Engineer: How does an antibody grip a site that mixes acidic and basic side chains with exposed tyrosines and leucines? The target is an Lrp/AsnC family transcriptional regulator from the Rhizobium/Agrobacterium group.

Target sequence: MKPIFVQLRCAPGKTYEVADAIYKTELVSELYSTSGDWDLLLKIYLPEGEEIGKFVNEKIASIAGIERSLTTLTFTAF

Starting antibody Fv: VH: EVQLQQSGAELVRPGASVKLSCTASGFTFTNSAAHWVKQRPEQGLEWIGRILIQRGITRYAPKFQDKATITADTSSNTAYLQLSSLTSEDTAVYYCTRSLPRHLRVMGYWGQGTTLTVSS VL: DIQMTQTTSSLSASLGDRVTISCRASQDVSSFLNWYQQKPDGTVKLLIYYASNLQSGVPSRFSGSGSGTDYSLTISNLEQEDIATYFCQQSNKFPSTFGGGTKLEIK

Folding the sequences together gives this model.
């Protein structure tokens, strides 16, 4: 099972609140704060056949304090 | 190999409290959840709640909010379930579980169960 | 709360048979659906997680399928060791809930 990665841009001052909410969902295997244009990086393993866009919108992007998200699919692990 | 060893059977009186324990071995996953499940023959399986072990964050099913307290000691790799104000309805087998790696909502590993009998 | 229904509470089959155990959710659980085996001695093991993923160490004669509200566990080539009660469980919405169980017996 290959992961997806989701990067989040949070509202000013909201990064830790968003991270705490993400942690509490139990859906994310790894969660990091990051420098640059994005504030958080999520590593997620989804059920096979799950619609990725629907999952992200309903379970992640719906969390208060998130301004933007970018989902990156993966194909090959090296 | 992951193994969960639960504390032994308990016989307690109504109104008392009890604390059940569950120690994990062979577990190398740093981000995990411990879940507790109650089983009575006529009621089936009921999810009590869980603790996200890294930060100690708990969540309880509404039915157990005022009954159960889940804690963990990361240094001994042990999770606990405390049950208060015991009644005959608390007589059950209680299972501890640990999540799969990467899937904190999945009860991947189960203890052997602890029988609690509440009797006067 | 999401109600999980296993309409068949008990099922008898012969060695070598293929059996299917059904589980229905009162609302969409988006494949956050797990299957557990409880042996007569009380031992519980995870069989299938997220509707169709086989847990490590579980024989390949076990498989899971379904989506939305309707899910199934299939056991092909039934063996004596498969005598157990099988539970489905949803983990999509709080609180997590279980089906009532399906007891499998060998005739």
């Amino acid at each position: 099972m290959k992961p997806i990665f989701v990067q989040l841009r949070c509202a000013p001052g909201k990064t830790y609140e968003v991270a705490d909410a993400i942690y509490k969902t139990e859906l994310v295997s790894e969660l990091y704060s990051t420098s640059g244009d994005w504030d958080l990086l999520l590593k997620i393993y989804l059920p096979e056949g799950e619609e990725i866009g629907k999952f992200v919108n309903e379970k992640i992007a719906s969390i208060a304090g998130i301004e933007r998200s970018l989902t990156t699919l993966t194909f090959t692990a090296f | 190999e992951v193994q969960l060893q639960q504390s032994g059977a308990e016989l307690v009186r109504p109104g008392a409290s009890v604390k059940l324990s569950c120690t994990a071995s062979g577990f190398t996953f740093t981000n995990s959840a411990a879940h507790w499940v109650k089983q009575r023959p006529e009621q089936g399986l009921e999810w009590i709640g869980r603790i996200l072990i890294q930060r100690g964050i708990t969540r309880y099913a509404p039915k157990f909010q005022d009954k159960a307290t889940i804690t963990a000691d990361t240094s001994s790799n042990t999770a606990y379930l405390q049950l208060s104000s015991l009644t005959s309805e608390d007589t059950a087998v209680y299972y501890c579980t640990r999540s799969l790696p990467r899937h904190l909502r999945v009860m991947g590993y189960w203890g052997q169960g602890t029988t609690l009998t509440v009797s006067s | 709360d999401i109600q999980m229904t296993q309409t068949t509470s008990s099922l008898s089959a012969s060695l070598g048979d293929r059996v299917t155990i059904s589980c229905r959710a009162s609302q969409d659980v988006s494949s956050f659906l797990n299957w557990y085996q409880q042996k007569p001695d009380g031992t519980v093991k995870l069989l299938i997680y997220y509707a169709s993923n086989l847990q490590s160490g579980v024989p390949s004669r076990f498989s899971g399928s379904g989506s939305g509200t309707d899910y199934s566990l299939t056991i092909s080539n039934l063996e004596q060791e498969d005598i157990a009660t099988y539970f489905c469980q949803q983990s999509n919405k709080f609180p997590s809930t279980f089906g009532g169980g399906t007891k499998l017996e060998i005739k």

Analyst: It has to accommodate the charges while covering the nonpolar surface. Every structure and outcome here is computed, with binding judged from predicted complexes rather than measured. Numbering runs sequentially along each chain. Initially, heavy-chain CDR-H2 sits against the target's helical Y23 and K24 and the adjoining E26, while CDR-H3 reaches S29 and Y45. The light chain meets target L27, P47, F55 and K59.

Engineer: The first trial is heavy-chain R55K. Is it a poorer binder than the starting baseline?

Analyst: No, it is predicted to be equivalent, so the baseline stays. Both residues lie against target Y23 and hydrogen-bond to it through their backbone, which needs nothing unique to arginine.

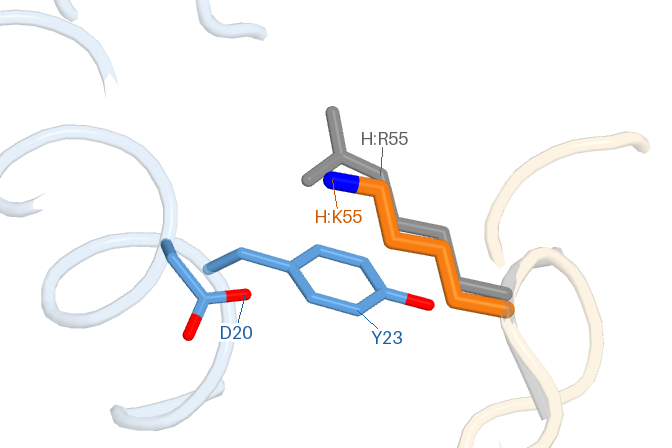
Heavy-chain R55K near target D20 and Y23, with the old side chain gray, the new one orange and target residues blue. Each close-up shows one of several predicted models, with close polar atoms joined by dashes; some don't hold up in repeat predictions, and the text doesn't count them.

Engineer: What does heavy-chain R50Y with light-chain S31N do to binding strength?

Analyst: Predicted strength falls sharply, and both edits are dropped. Tyrosine keeps R50's hydrogen bond to the target K24 backbone but cannot form its salt bridge with E26. Heavy-chain R55 also loses its bond to Y23, and light-chain position 31 gives up faint contact with target P47 and E50. I suspect the salt bridge, though this pair cannot establish that.

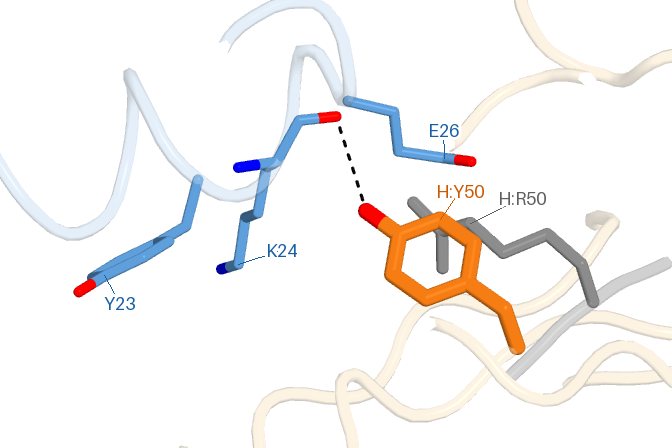
Heavy-chain R50Y with target Y23, K24 and E26.

Engineer: Heavy-chain R105P, in CDR-H3: stronger or weaker?

Analyst: Weaker in the prediction, so it is discarded. Arginine hydrogen-bonds to the target T25 backbone and rests on E26 and L27. Proline retains only E26, and heavy-chain R55 loses its bond to Y23. Proline's short reach and constrained backbone may outweigh removing a positive charge near target K59.

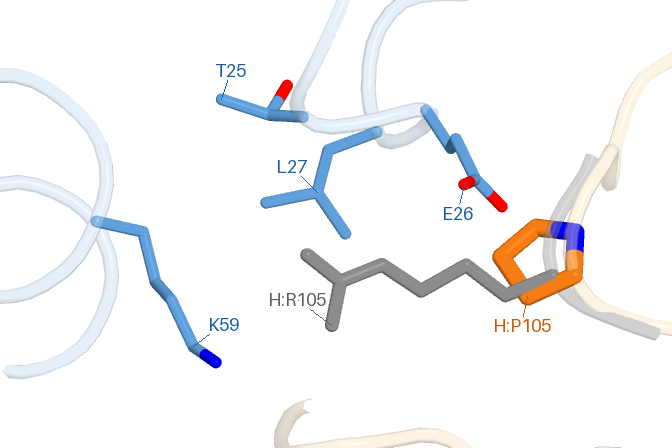
Heavy-chain R105P with target T25, E26, L27 and K59.

Engineer: Should heavy-chain R55D bind worse than the baseline?

Analyst: Yes, it is expected to, and R55 stays. Aspartate still touches target Y23, with a side-chain hydrogen bond replacing the backbone one. Its negative charge may be unwelcome near target D20.

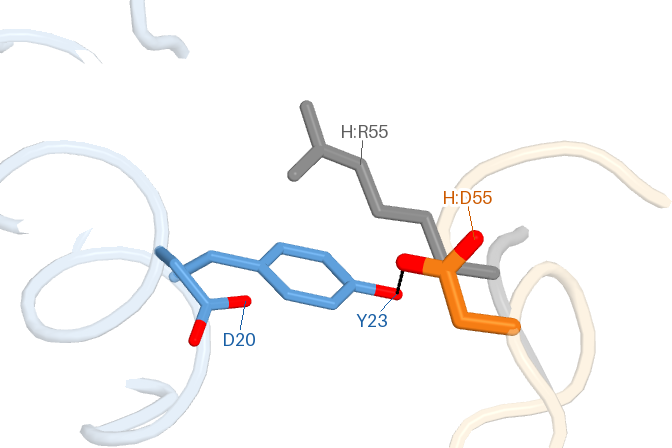
Heavy-chain R55D with target D20 and Y23.

Engineer: Is heavy-chain I57F a poorer binder?

Analyst: No, it is modelled as better and becomes the baseline. Isoleucine covers target Y23 and K24, while phenylalanine extends to D20 as well. The broader ring probably covers this helix face well enough to offset two losses: heavy-chain R55's backbone bond to Y23 and light-chain F32's contact with target F55.

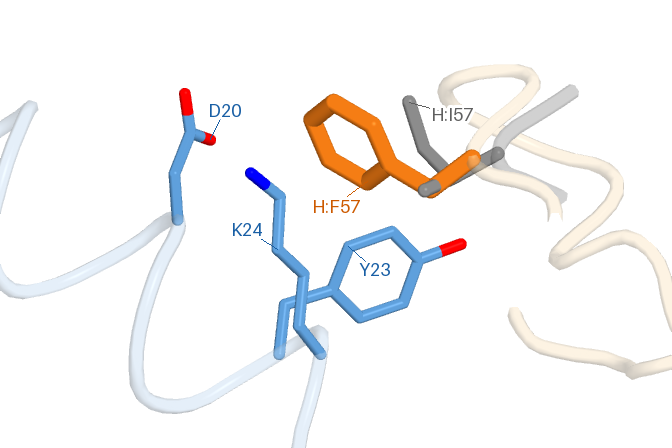
Heavy-chain I57F with target D20, Y23 and K24.

Engineer: What is the impact of heavy-chain N31G, in CDR-H1?

Analyst: Predicted binding is essentially unaffected, so N31 remains. Asparagine only grazes target Y23, V28 and S29, and glycine grazes just Y23, while heavy-chain L104 gains contact with Y23. This peripheral side chain seems to contribute little.

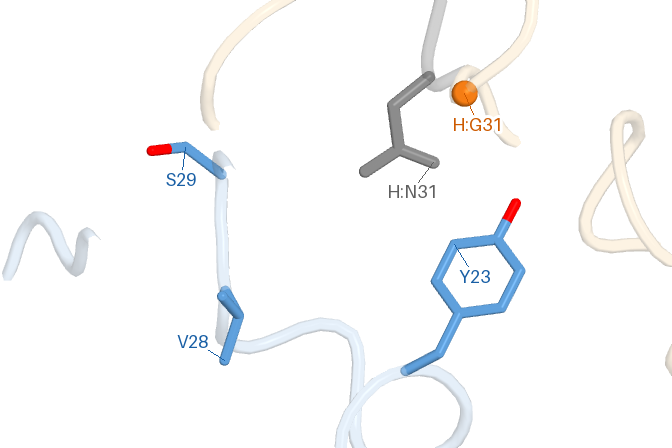
Heavy-chain N31G with target Y23, V28 and S29.

Engineer: Stronger or weaker for heavy-chain Q54R/H103F?

Analyst: Stronger, by prediction, and both join the baseline. Glutamine hardly reaches target Y23, whereas arginine lies against it and adds a backbone hydrogen bond. Histidine by now contacts only target Y45, while the more hydrophobic phenylalanine covers M1 too. Heavy-chain R102 also gains a backbone bond to target S29, and heavy-chain L104 settles against Y23. Either edit, or both, could explain the gain.

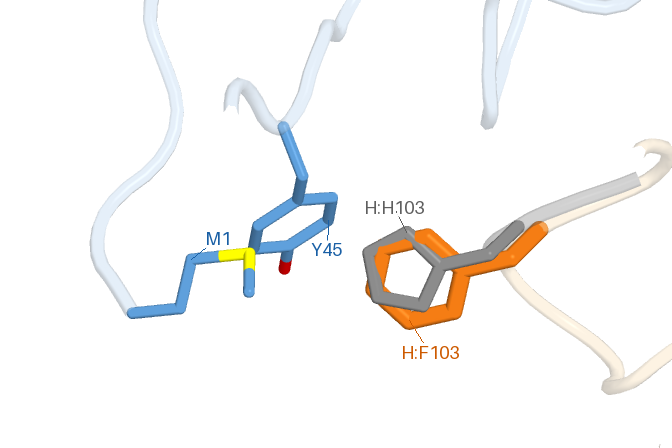
Heavy-chain H103F with target M1 and Y45.

Engineer: On this baseline, should heavy-chain R55K bind worse?

Analyst: No, it should bind about the same, and is not adopted. R55 now forms a salt bridge with target D20 while touching Y23. Lysine does both, suggesting that either long, positive side chain serves.

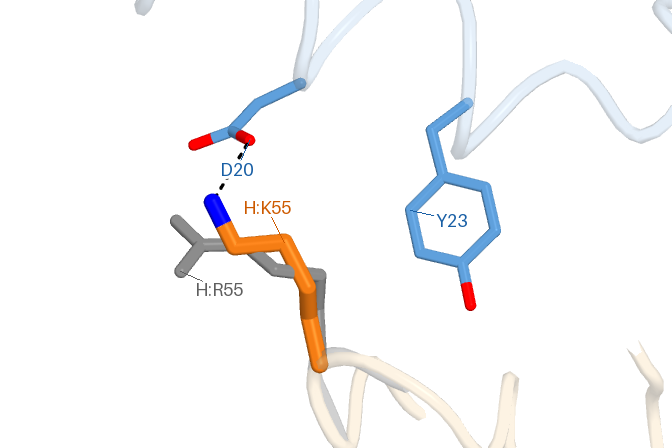
Heavy-chain R55K with target D20 and Y23.

Engineer: Does heavy-chain I53V make a poorer binder?

Analyst: No, the computed result is equivalent, and I53 stays. Both residues merely brush target Y23, so removing one carbon changes little at the interface.

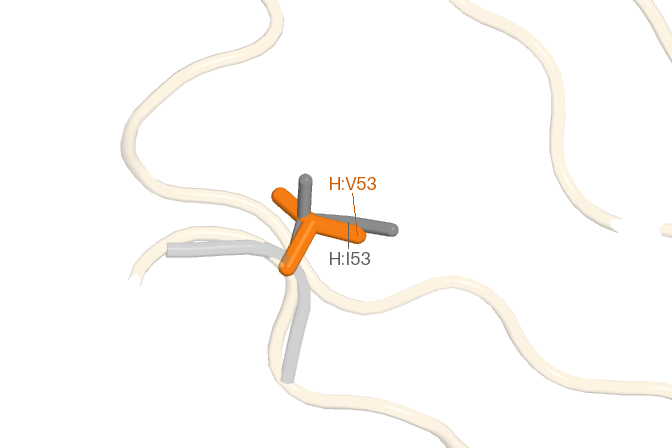
Close-up of heavy-chain I53V, with no target residue near enough to draw.

Engineer: How does heavy-chain R105K with light-chain S30R affect binding?

Analyst: Predicted strength is about unchanged, and neither is kept. Lysine preserves contact with target E26 and L27 but loses the T25 backbone bond. Light-chain S30 only skims target P47 and E50, whereas arginine forms salt bridges with E50 and E58 while approaching the positive K59. Gains and losses may cancel, so new salt bridges alone are no guarantee of improvement.

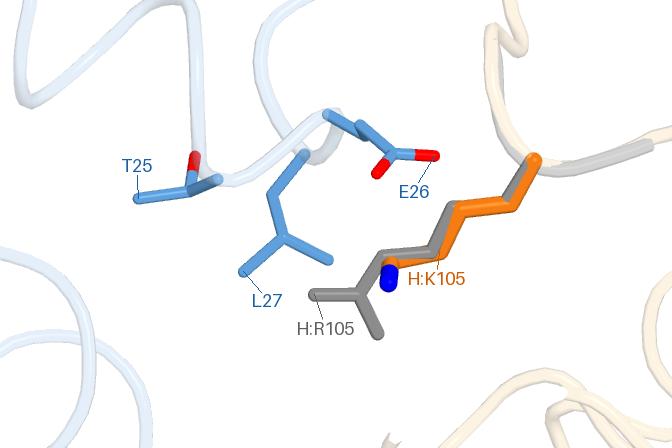
Heavy-chain R105K with target T25, E26 and L27.

Engineer: Heavy-chain R55K/R102D with light-chain S31G: stronger or weaker?

Analyst: The model says stronger, and all three enter the baseline. K55 preserves the contacts with target D20 and Y23. R102 has a backbone bond to target S29 and a hydrogen bond to Y45. Aspartate instead uses its side chain to bond to S29 and nestles against both residues, despite the nearby negative E30. Light-chain glycine largely withdraws from target P47. Heavy-chain R105 gains a salt bridge with target E26, though it also nears K59. Since R55K was neutral alone, the other edits are likelier contributors, but neither is isolated.

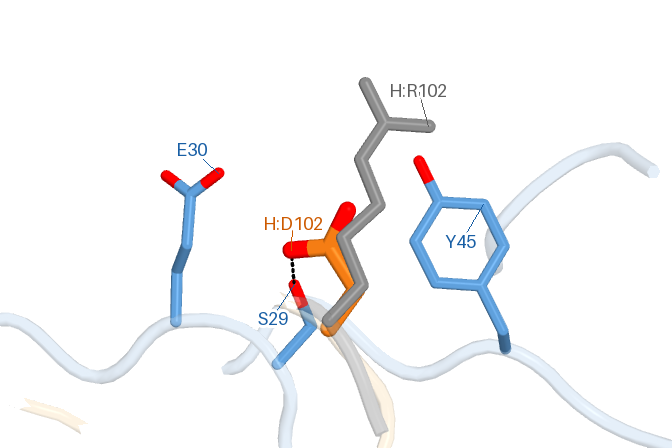
Heavy-chain R102D with target S29, E30 and Y45.

Engineer: Should heavy-chain F57L/D102E bind worse than that?

Analyst: Yes, far worse in the prediction, so both are rejected. Leucine keeps target Y23 and K24 but loses D20. Glutamate, still near E30, bonds to S29 through its backbone and adds a salt bridge with target K43 and a hydrogen bond to Y45. Heavy-chain L52 gains contact with E26 and R105 moves clear of K59, but L104 leaves Y23. Reduced helix coverage may matter, although these mixed changes do not explain so large a drop.

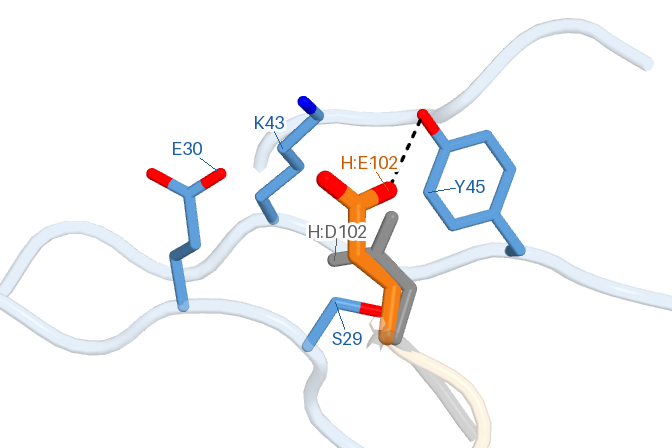
Heavy-chain D102E with target S29, E30, K43 and Y45.

Engineer: Is heavy-chain L52I/L104F a poorer binder?

Analyst: Yes, it is predicted to be poorer, and both leucines stay. Position 52 still meets target Y23, and position 104 still meets Y23 and E26. However, heavy-chain R54 loses its backbone bond to Y23, and R105 loses its E26 salt bridge while moving away from K59. Altered branching or extra bulk may displace these neighbours.

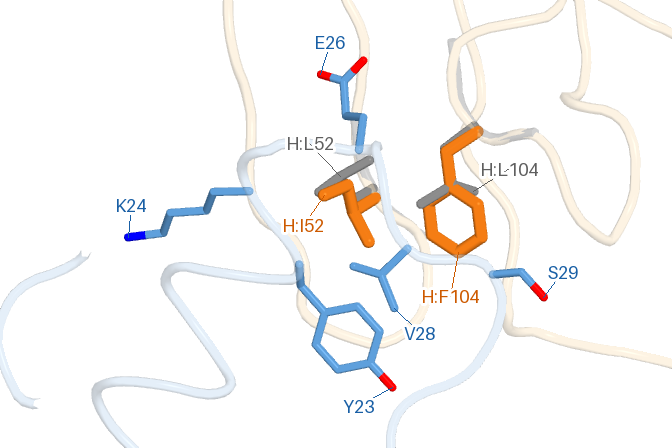
Heavy-chain L52I/L104F with target Y23, K24, E26, V28 and S29.

Engineer: What is the effect of heavy-chain L52F?

Analyst: Modelled binding weakens greatly, so L52 remains. Phenylalanine reaches target K24 and E26 in addition to Y23, but heavy-chain R54 loses both its bond and its packing with Y23, and L104 loses Y23 too. The ring appears to crowd out other residues sharing that tyrosine.

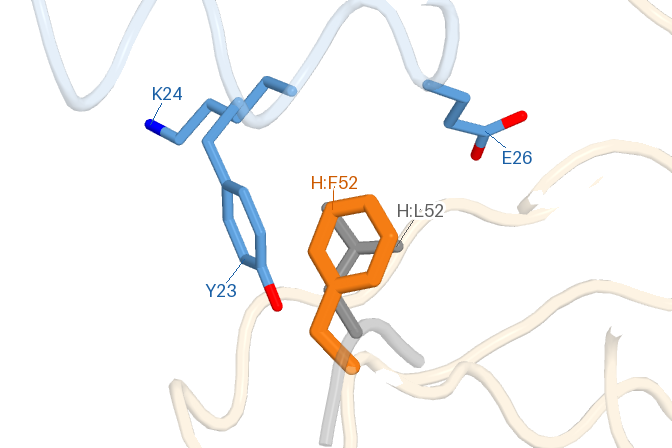
Heavy-chain L52F with target Y23, K24 and E26.

Engineer: Stronger or weaker with heavy-chain R50Q/F103E?

Analyst: Predicted to be much weaker, and the baseline stands. The variant has no reliable placement on the target, so its contacts cannot be read. It removes the charge paired with target E26 and puts an acid where a ring covered M1 and Y45. Either could be costly.

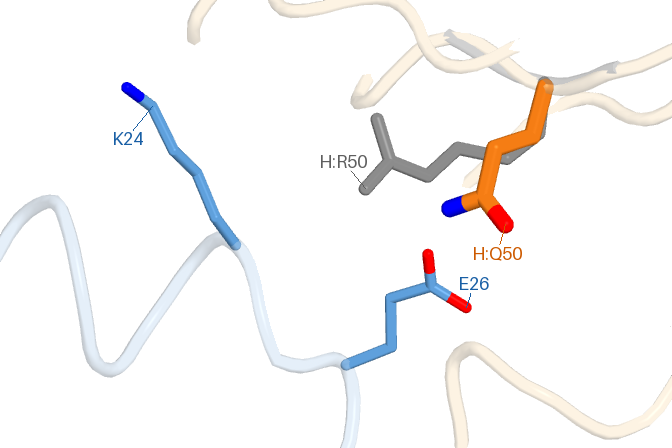
Heavy-chain R50Q laid onto the baseline's pose, with target K24 and E26.

Engineer: Should heavy-chain R50Y by itself bind worse?

Analyst: Yes, it is expected to bind far worse and is dropped. Tyrosine touches target E26 but loses the salt bridge and the K24 backbone bond. Heavy-chain R54's bond to Y23 disappears, as do F57's contacts with D20 and Y23. This isolates position 50 and suggests that arginine helps seat the whole loop.

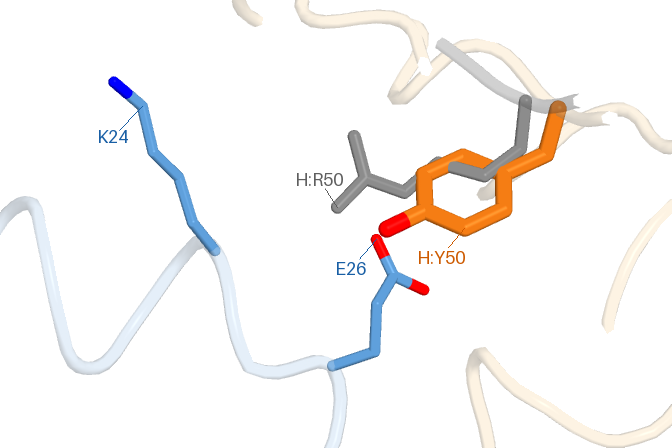
Heavy-chain R50Y with target K24 and E26.

Engineer: Which design comes out best overall?

Analyst: The one with heavy-chain Q54R/R55K/I57F/R102D/H103F and light-chain S31G. It is predicted to bind far better than the start, with a confidently modelled interface.

Final sequence: VH: EVQLQQSGAELVRPGASVKLSCTASGFTFTNSAAHWVKQRPEQGLEWIGRILIRKGFTRYAPKFQDKATITADTSSNTAYLQLSSLTSEDTAVYYCTRSLPDFLRVMGYWGQGTTLTVSS VL: DIQMTQTTSSLSASLGDRVTISCRASQDVSGFLNWYQQKPDGTVKLLIYYASNLQSGVPSRFSGSGSGTDYSLTISNLEQEDIATYFCQQSNKFPSTFGGGTKLEIK

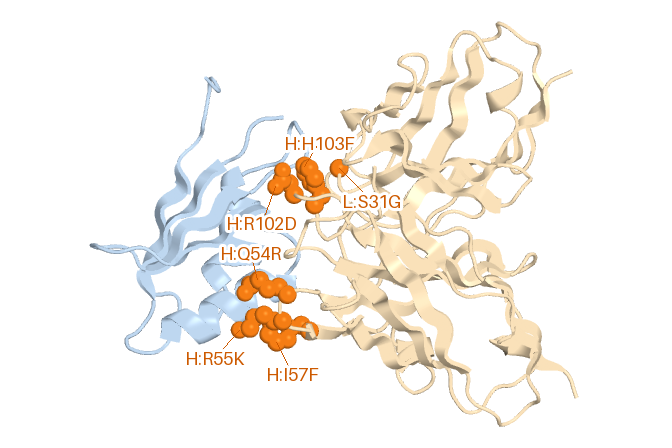
The whole final complex, with the target pale blue, the binder pale orange and side chains that differ from the start as orange spheres.

Engineer: So what does this target want from a binder?

Analyst: The predictions favor positive charge at target E26, chiefly from heavy-chain R50, with R105 alongside. Around target Y23 they favor closely fitted heavy-chain side chains: leucines at 52 and 104, a phenylalanine at 57, and arginine or lysine at 55 facing D20. Heavy-chain R54 on Y23, D102 at S29 and F103 over M1 and Y45 are supported only as parts of combinations. Light-chain F32, Y50 and N53, never varied, cover the patch formed by target M1, L27, L46 and P47.

On the heavy chain, the predictions argue against replacing R50, an acid at 55, proline at 105 and a bulky ring at 52. Above all, they disfavor edits whose new contacts come at the expense of neighbours holding target Y23 and E26.